# Exploring a minibinder interface on phosphoribosylanthranilate isomerase

The surface covered by this 64-residue minibinder was a patch of aromatic and methionine side chains on β-strands, bordered by loops and helices carrying many charged residues. It belongs to N-(5'-phosphoribosyl)anthranilate isomerase from Pyrococcus furiosus, an enzyme of tryptophan biosynthesis.

Target sequence: MFVKICGIKSLEELEIVEKHADATGVVVNSNSKRRIPLEKAREIIENSAIPVFLVSTMVGFSEWAMAIERTGAQYIQVHSNALPQTIDTLKKEFGVFVMKAFRVPTISKNPEEDANRLLSEISRYNADMVLLDTGAGSGKLHDLRVSSLVARKIPVIVAGGLNAENVEEVIKVVKPYGVDVSSGVEKYGIKDPKLVEEFVRRAKNVVW

Starting binder: VLERFFKEKGLSPEESEEFRRFIRSESERALDYLEGDDFSEEERPQAGNFLDFNLALFRRKKRQ

Here is the predicted structure of the unmutated complex.
Amino acid sequence: MFVKICGIKSLEELEIVEKHADATGVVVNSNSKRRIPLEKAREIIENSAIPVFLVSTMVGFSEWAMAIERTGAQYIQVHSNALPQTIDTLKKEFGVFVMKAFRVPTISKNPEEDANRLLSEISRYNADMVLLDTGAGSGKLHDLRVSSLVARKIPVIVAGGLNAENVEEVIKVVKPYGVDVSSGVEKYGIKDPKLVEEFVRRAKNVVW
Amino acid sequence: VLERFFKEKGLSPEESEEFRRFIRSESERALDYLEGDDFSEEERPQAGNFLDFNLALFRRKKRQ
């Protein structure tokens, strides 16, 4: 199971996360408690032994281009309604690996219809990874019936509301390519070594 | 897609089989997505970068 731990803010948190996770992320130019300056994001990217995703809600090419250039990011997470052509241009200009986020409702009235709508929207993007999220930092699980139907068609990363107590069941239900966690492995807004280790251990030990 | 990827990256038959096992252990569905026999590269536009990403993960894990 691919495991990403997102929203690190320092080299100390990088050291904690890179022992266990397959990838991490830094949040920039967003309304987030985990937001850091571009200079700090660059420092983390330059010192990481694992992939570091530059995560943002930015929508425009010029904003993304400036952030990529200032940080040296090779991996971006587009957590916005950026247009498909913006992503195409960024990939062509910078050769970046693109993870694109899509929202899944917390409760779906018609999971099959919602999954088909998501697959249609996803097909508009030349993304290298697809992330399915509850959205808006709600910290809640989305309707896993929807993400399970999407995961039958394409590799997906499940995000939103994950922790050590629910990650095994989420993986068994959805059968994703990977999982992404942020607040679920923190104490007092800082990545906790024991929570990180436990989350990763549980995510990677699920039997199919 | 996988056989052309293995040739392009210069993987030995042994390393190619180890990489297939790695992908299967990470996600059964991801391997099924990558191994389809009746598709073109255009039908799976994310496959090349996704494979490169997973090869890097595989090689890092082998060193540990």

All structures and binding effects here were predicted by computation, with nothing measured experimentally. Each variant was compared with the parent sequence, meaning the best design up to that point, and its changes were carried forward only where stated.

## 1. F50Q and N54L

With F50Q and N54L, predicted affinity was far lower. The binder's F50 had rested against target M129, P155 and Y177, while its N54 hydrogen-bonded to Y177. The variant could not be placed reliably. Losing either the hydrophobic ring or the hydrogen bond may have been responsible.

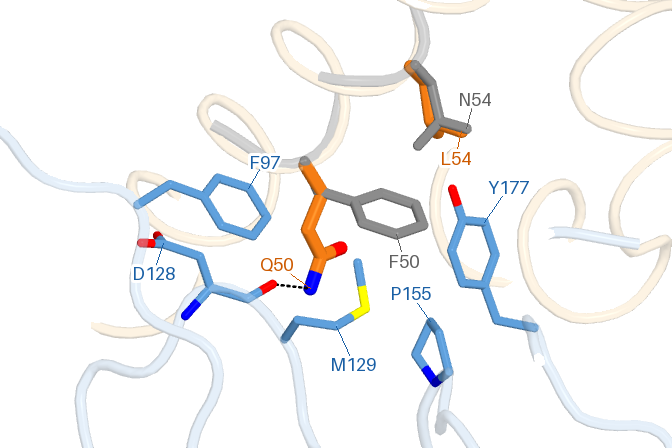
F50Q and N54L near target M129, P155 and Y177, with old side chains gray, new ones orange and target residues blue. Here and below, any dashes link polar atoms that lie close in one sampled model; the description keeps to bonds found in a majority of the models.

## 2. R60K

Computed binding went down with R60K. Arginine, in the binder's fourth helix, had leaned on target I50, whereas lysine only grazed A49 and I50. Both are positive, so arginine's reach or shape probably mattered.

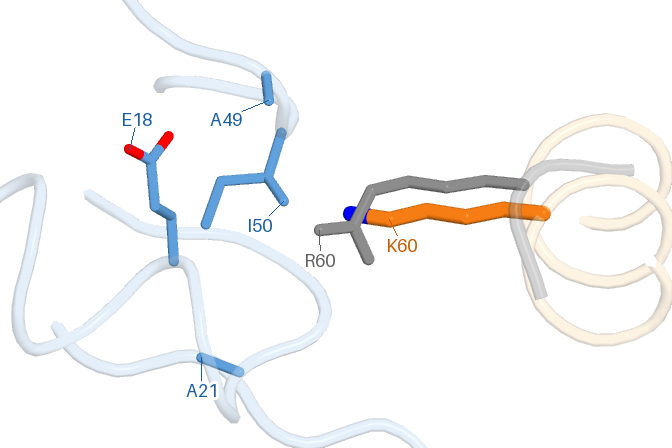
R60K beside target A49 and I50.

## 3. S27D and L57I

Together, S27D and L57I were expected to hurt badly. Binder S27 had touched target Y177, and binder L57 had met target F2. No dependable complex emerged, leaving the added charge and the altered branching as possible causes.

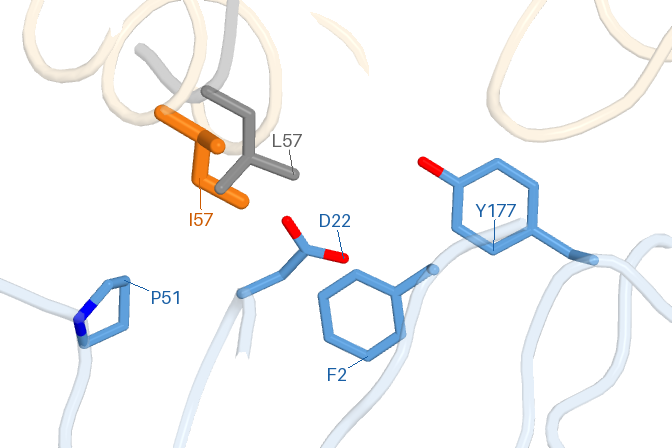
L57I with target F2, D22 and P51.

## 4. R29K

R29K probably lowered predicted affinity. From the third helix, arginine had contacted target A151, R152 and K175 and hydrogen-bonded to the V174 backbone. Lysine still touched K175 but lost that bond, perhaps leaving less to offset repulsion from R152.

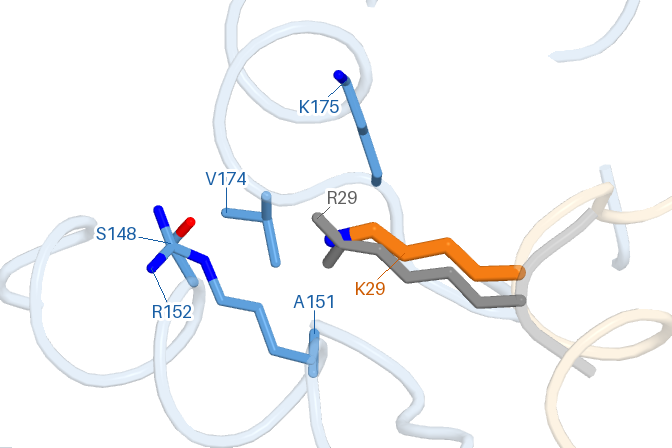
R29K among target A151, R152, V174 and K175.

## 5. N49E

N49E sent computed binding sharply down. Asparagine, in the fourth helix, had lain against target F97 and hydrogen-bonded to D128. The variant had no reliable placement, but a glutamate here would plausibly repel that aspartate.

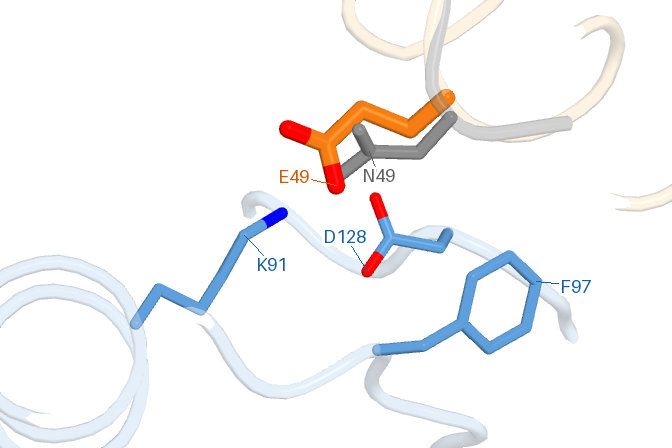
N49E near target K91, F97 and D128.

## 6. S27K and R29D

Predicted affinity was lower with S27K and R29D. The binder shifted, and its residue 27 traded contact with target Y177 for a hydrogen bond to the D128 backbone. Binder D29 found no steady partner, although an acid might have seemed suited to target R152 and K175.

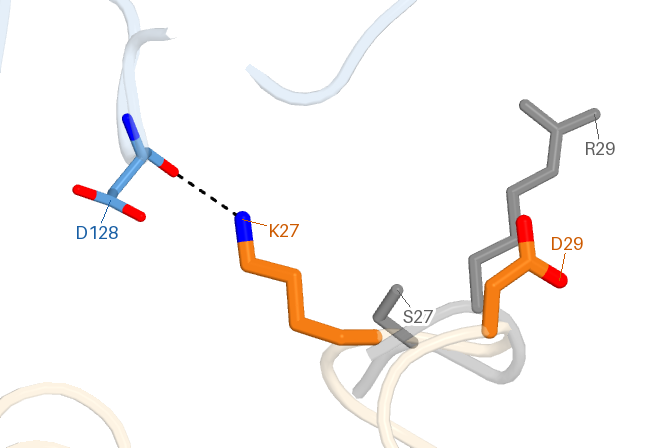
S27K and R29D with target D128, the old binder overlaid on the new pose.

## 7. S25L

S25L was expected to hurt, though with some doubt. Serine, in the second helix, had only brushed target M1 and W208. Leucine made a backbone hydrogen bond with M1, while binder E26 lost one of its bonds to that residue. The larger side chain appeared to add no packing.

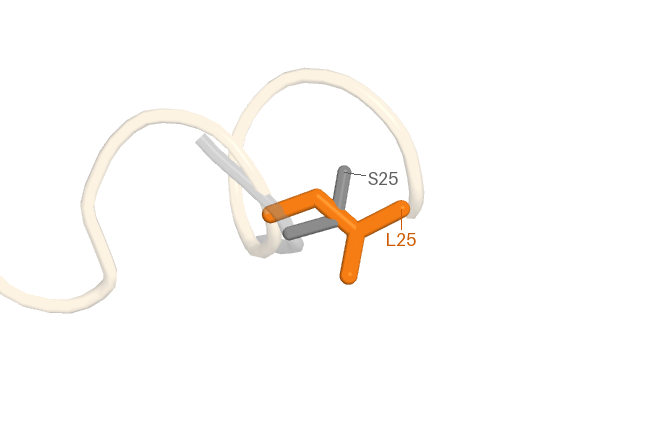
S25L, with no target residue close enough to draw.

## 8. E26H and Q46R

Computed binding went up with E26H and Q46R, and both entered the parent sequence. Histidine kept the backbone pairing with target M1, added packing against F2 and Y177, and removed a negative charge near D22. In a binder loop, arginine retained glutamine's contact with target A127, reached D128 and hydrogen-bonded to the Y125 backbone. Either change could have supplied the gain.

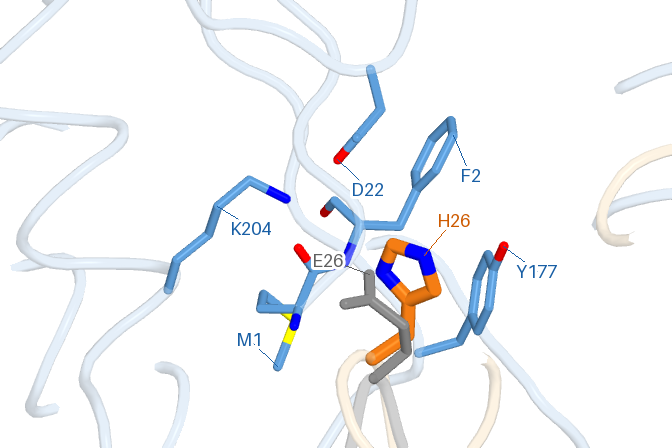
E26H among target M1, F2, D22 and Y177.

## 9. R46Q and R60E

Combining R46Q with R60E left predicted affinity much lower. Glutamine touched target D128 but lacked the bond to Y125. Glutamate merely skimmed target A49, where arginine had bonded to the backbone and also contacted I50. Both ends of the interface seemed to loosen.

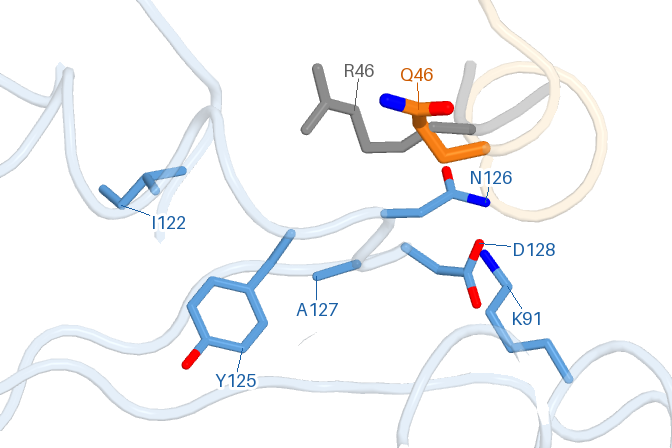
R46Q beside target Y125, A127 and D128.

## 10. S25A and E42H

Computed binding was essentially unchanged by S25A and E42H. Alanine preserved serine's backbone bond with target M1, an interaction that needs no particular side chain. Binder loop position 42 hardly reached target N126 as either residue.

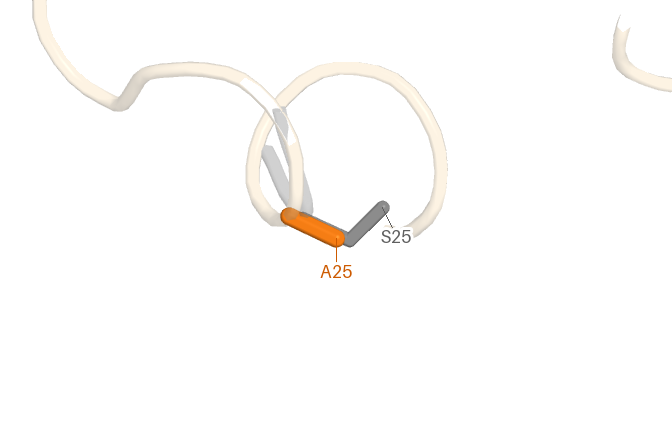
S25A, with no target residue within drawing range.

## 11. S27M and F50L

The pair S27M and F50L was expected to hurt greatly. Methionine extended serine's contact with target Y177 to K175, P176 and W208, and leucine met the same target residues as phenylalanine: M129, P155 and Y177. These contacts did not explain the drop, though binder S25 also lost its bond to target M1.

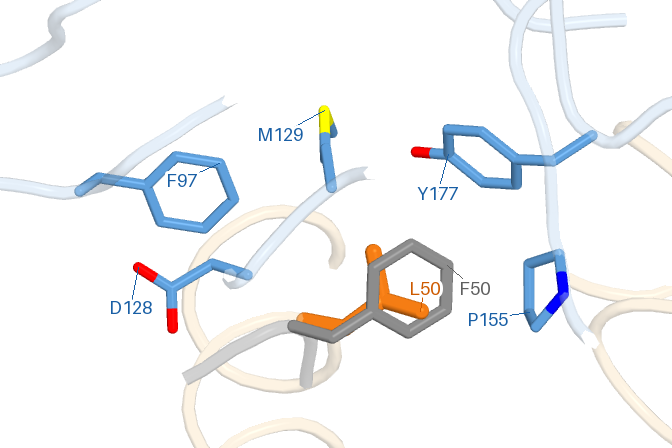
F50L near target M129, P155 and Y177.

## 12. R46A and R60I

Computed binding fell steeply with R46A and R60I. The arginines had hydrogen-bonded to the target backbone at Y125 and A49, respectively. Their shorter, nonpolar replacements could not make those bonds and scarcely reached either loop, a likely reason for the loss.

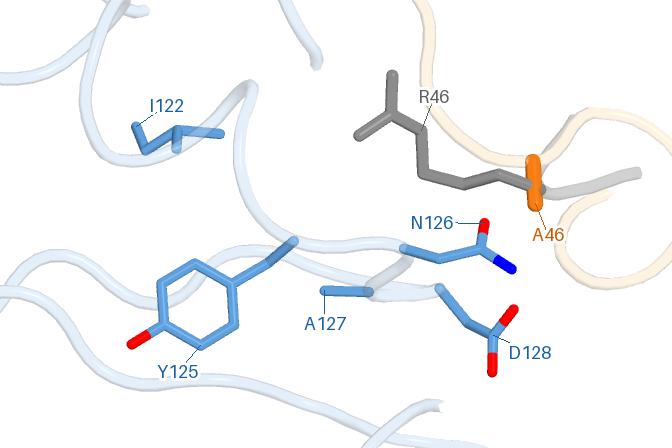
R46A beside target Y125, N126, A127 and D128.

## 13. H26V and R46N

Predicted affinity was higher with H26V and R46N, which both joined the parent sequence. Valine maintained histidine's contacts with target M1, F2 and Y177. Asparagine exchanged arginine's bond to target Y125 for hydrogen bonds to K91, N126 and the A127 backbone. An amide both donates and accepts hydrogen bonds, which may suit this polar loop, but neither change was tested alone.

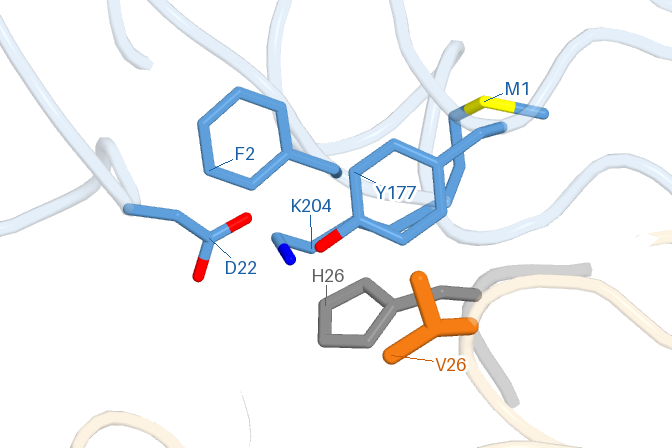
H26V among target M1, F2 and Y177.

## 14. Y33W

Y33W was expected to help slightly and was carried forward. Tyrosine, in the third helix, had lain against target I154 and P155, while tryptophan kept only P155. The contacts left the gain unexplained, although a broader ring might cover proline better.

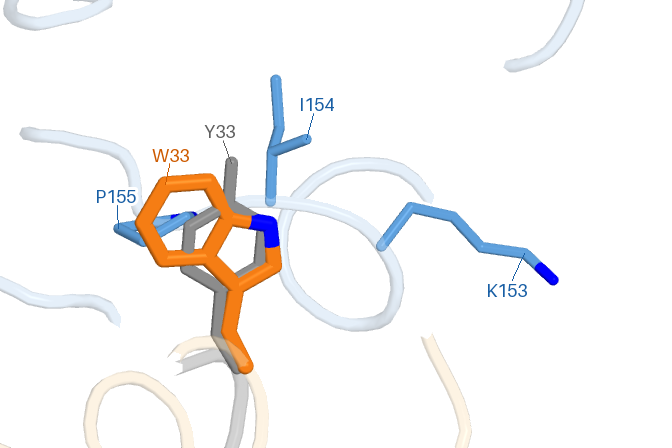
Y33W next to target K153, I154 and P155.

## 15. W33E and F53S

With W33E and F53S, computed binding dropped a long way. Binder W33 had covered target P155, and binder F53 had nestled among the target's F2, P51, F53, Y75, F97 and M129. No trustworthy arrangement was found, plausibly because polar residues could not replace so much hydrophobic packing.

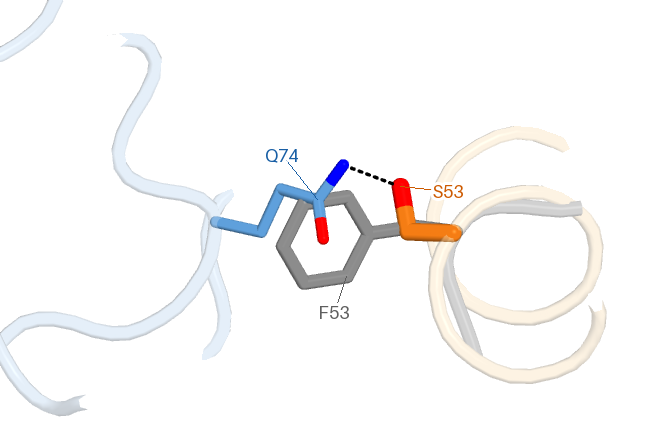
F53S with target Q74, the old binder superimposed on the new pose.

## 16. N46Q and N49S

N46Q and N49S gave lower predicted affinity. Glutamine still bonded to target K91 and N126 but lost the bond to the A127 backbone. Serine held on to target D128 but no longer reached F97. Asparagine's length may have fitted better at one or both sites.

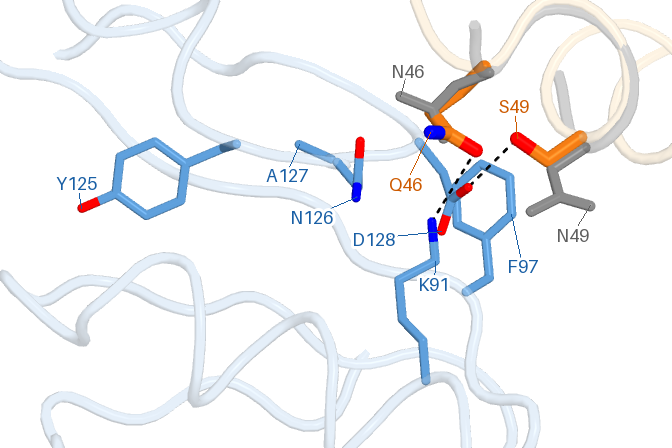
N46Q and N49S near target K91, F97, N126, A127 and D128.

## 17. N46F and N54I

Predicted affinity was far lower after N46F and N54I. Both removed hydrogen-bonding amides, one facing target K91, N126 and A127, the other facing Y177. The binder's position became uncertain, so blaming those lost bonds remained an inference.

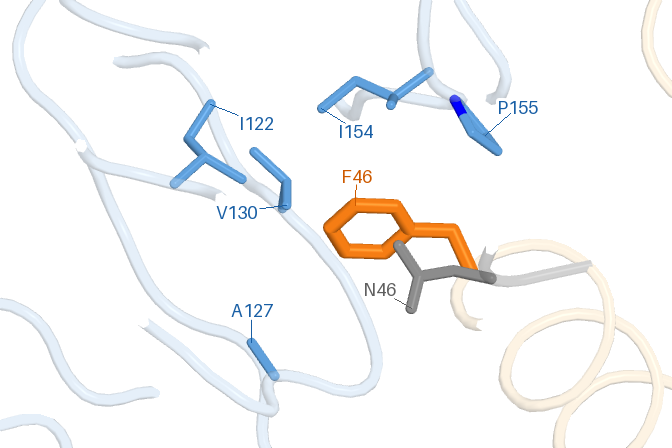
N46F with target I122, A127 and I154, the old binder laid over the new pose.

## The resulting design

The best design was variant 14, which differed from the start by E26V, Y33W and Q46N. Its predicted affinity was far higher than the starting binder's, and its interface was modelled with moderate confidence.

Final binder: VLERFFKEKGLSPEESEEFRRFIRSVSERALDWLEGDDFSEEERPNAGNFLDFNLALFRRKKRQ

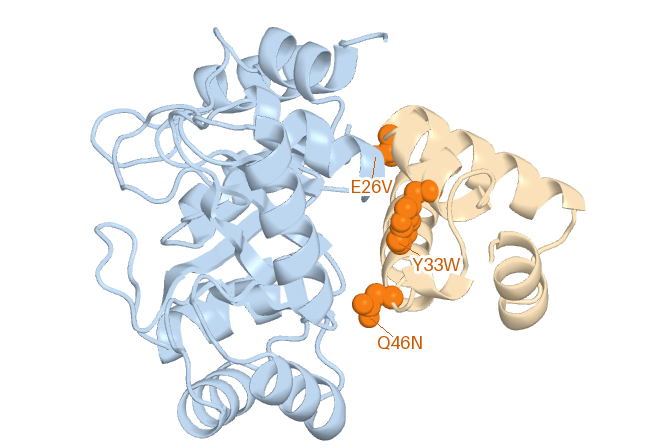
The whole final complex, with the target pale blue, the binder pale orange and side chains that differ from the start as orange spheres.

## What this target wants from a binder

The predictions favored a hydrophobic center: binder F53 in the target's aromatic patch, F50 against target M129, P155 and Y177, and L57 against target F2 and P51. Beside these, they favored an uncharged residue such as valine at binder position 26 and, narrowly, tryptophan over tyrosine at 33.

Around that center, the preferred binder residues were asparagines: N46 for target K91, N126 and A127, N49 for target D128, and N54 for target Y177. Arginine fared better than lysine at binder position 60, and probably at 29 despite the positive charges nearby. Binder position 25 made its bond through the backbone, and a small residue seemed sufficient.

The predictions argued against an acid at binder position 49, facing target D128. They also disfavored variants that removed the central aromatic rings, made positions 46 or 54 hydrophobic, replaced S27, or put acids at 29 or 60. Those changes all came in pairs, so their individual costs remained uncertain.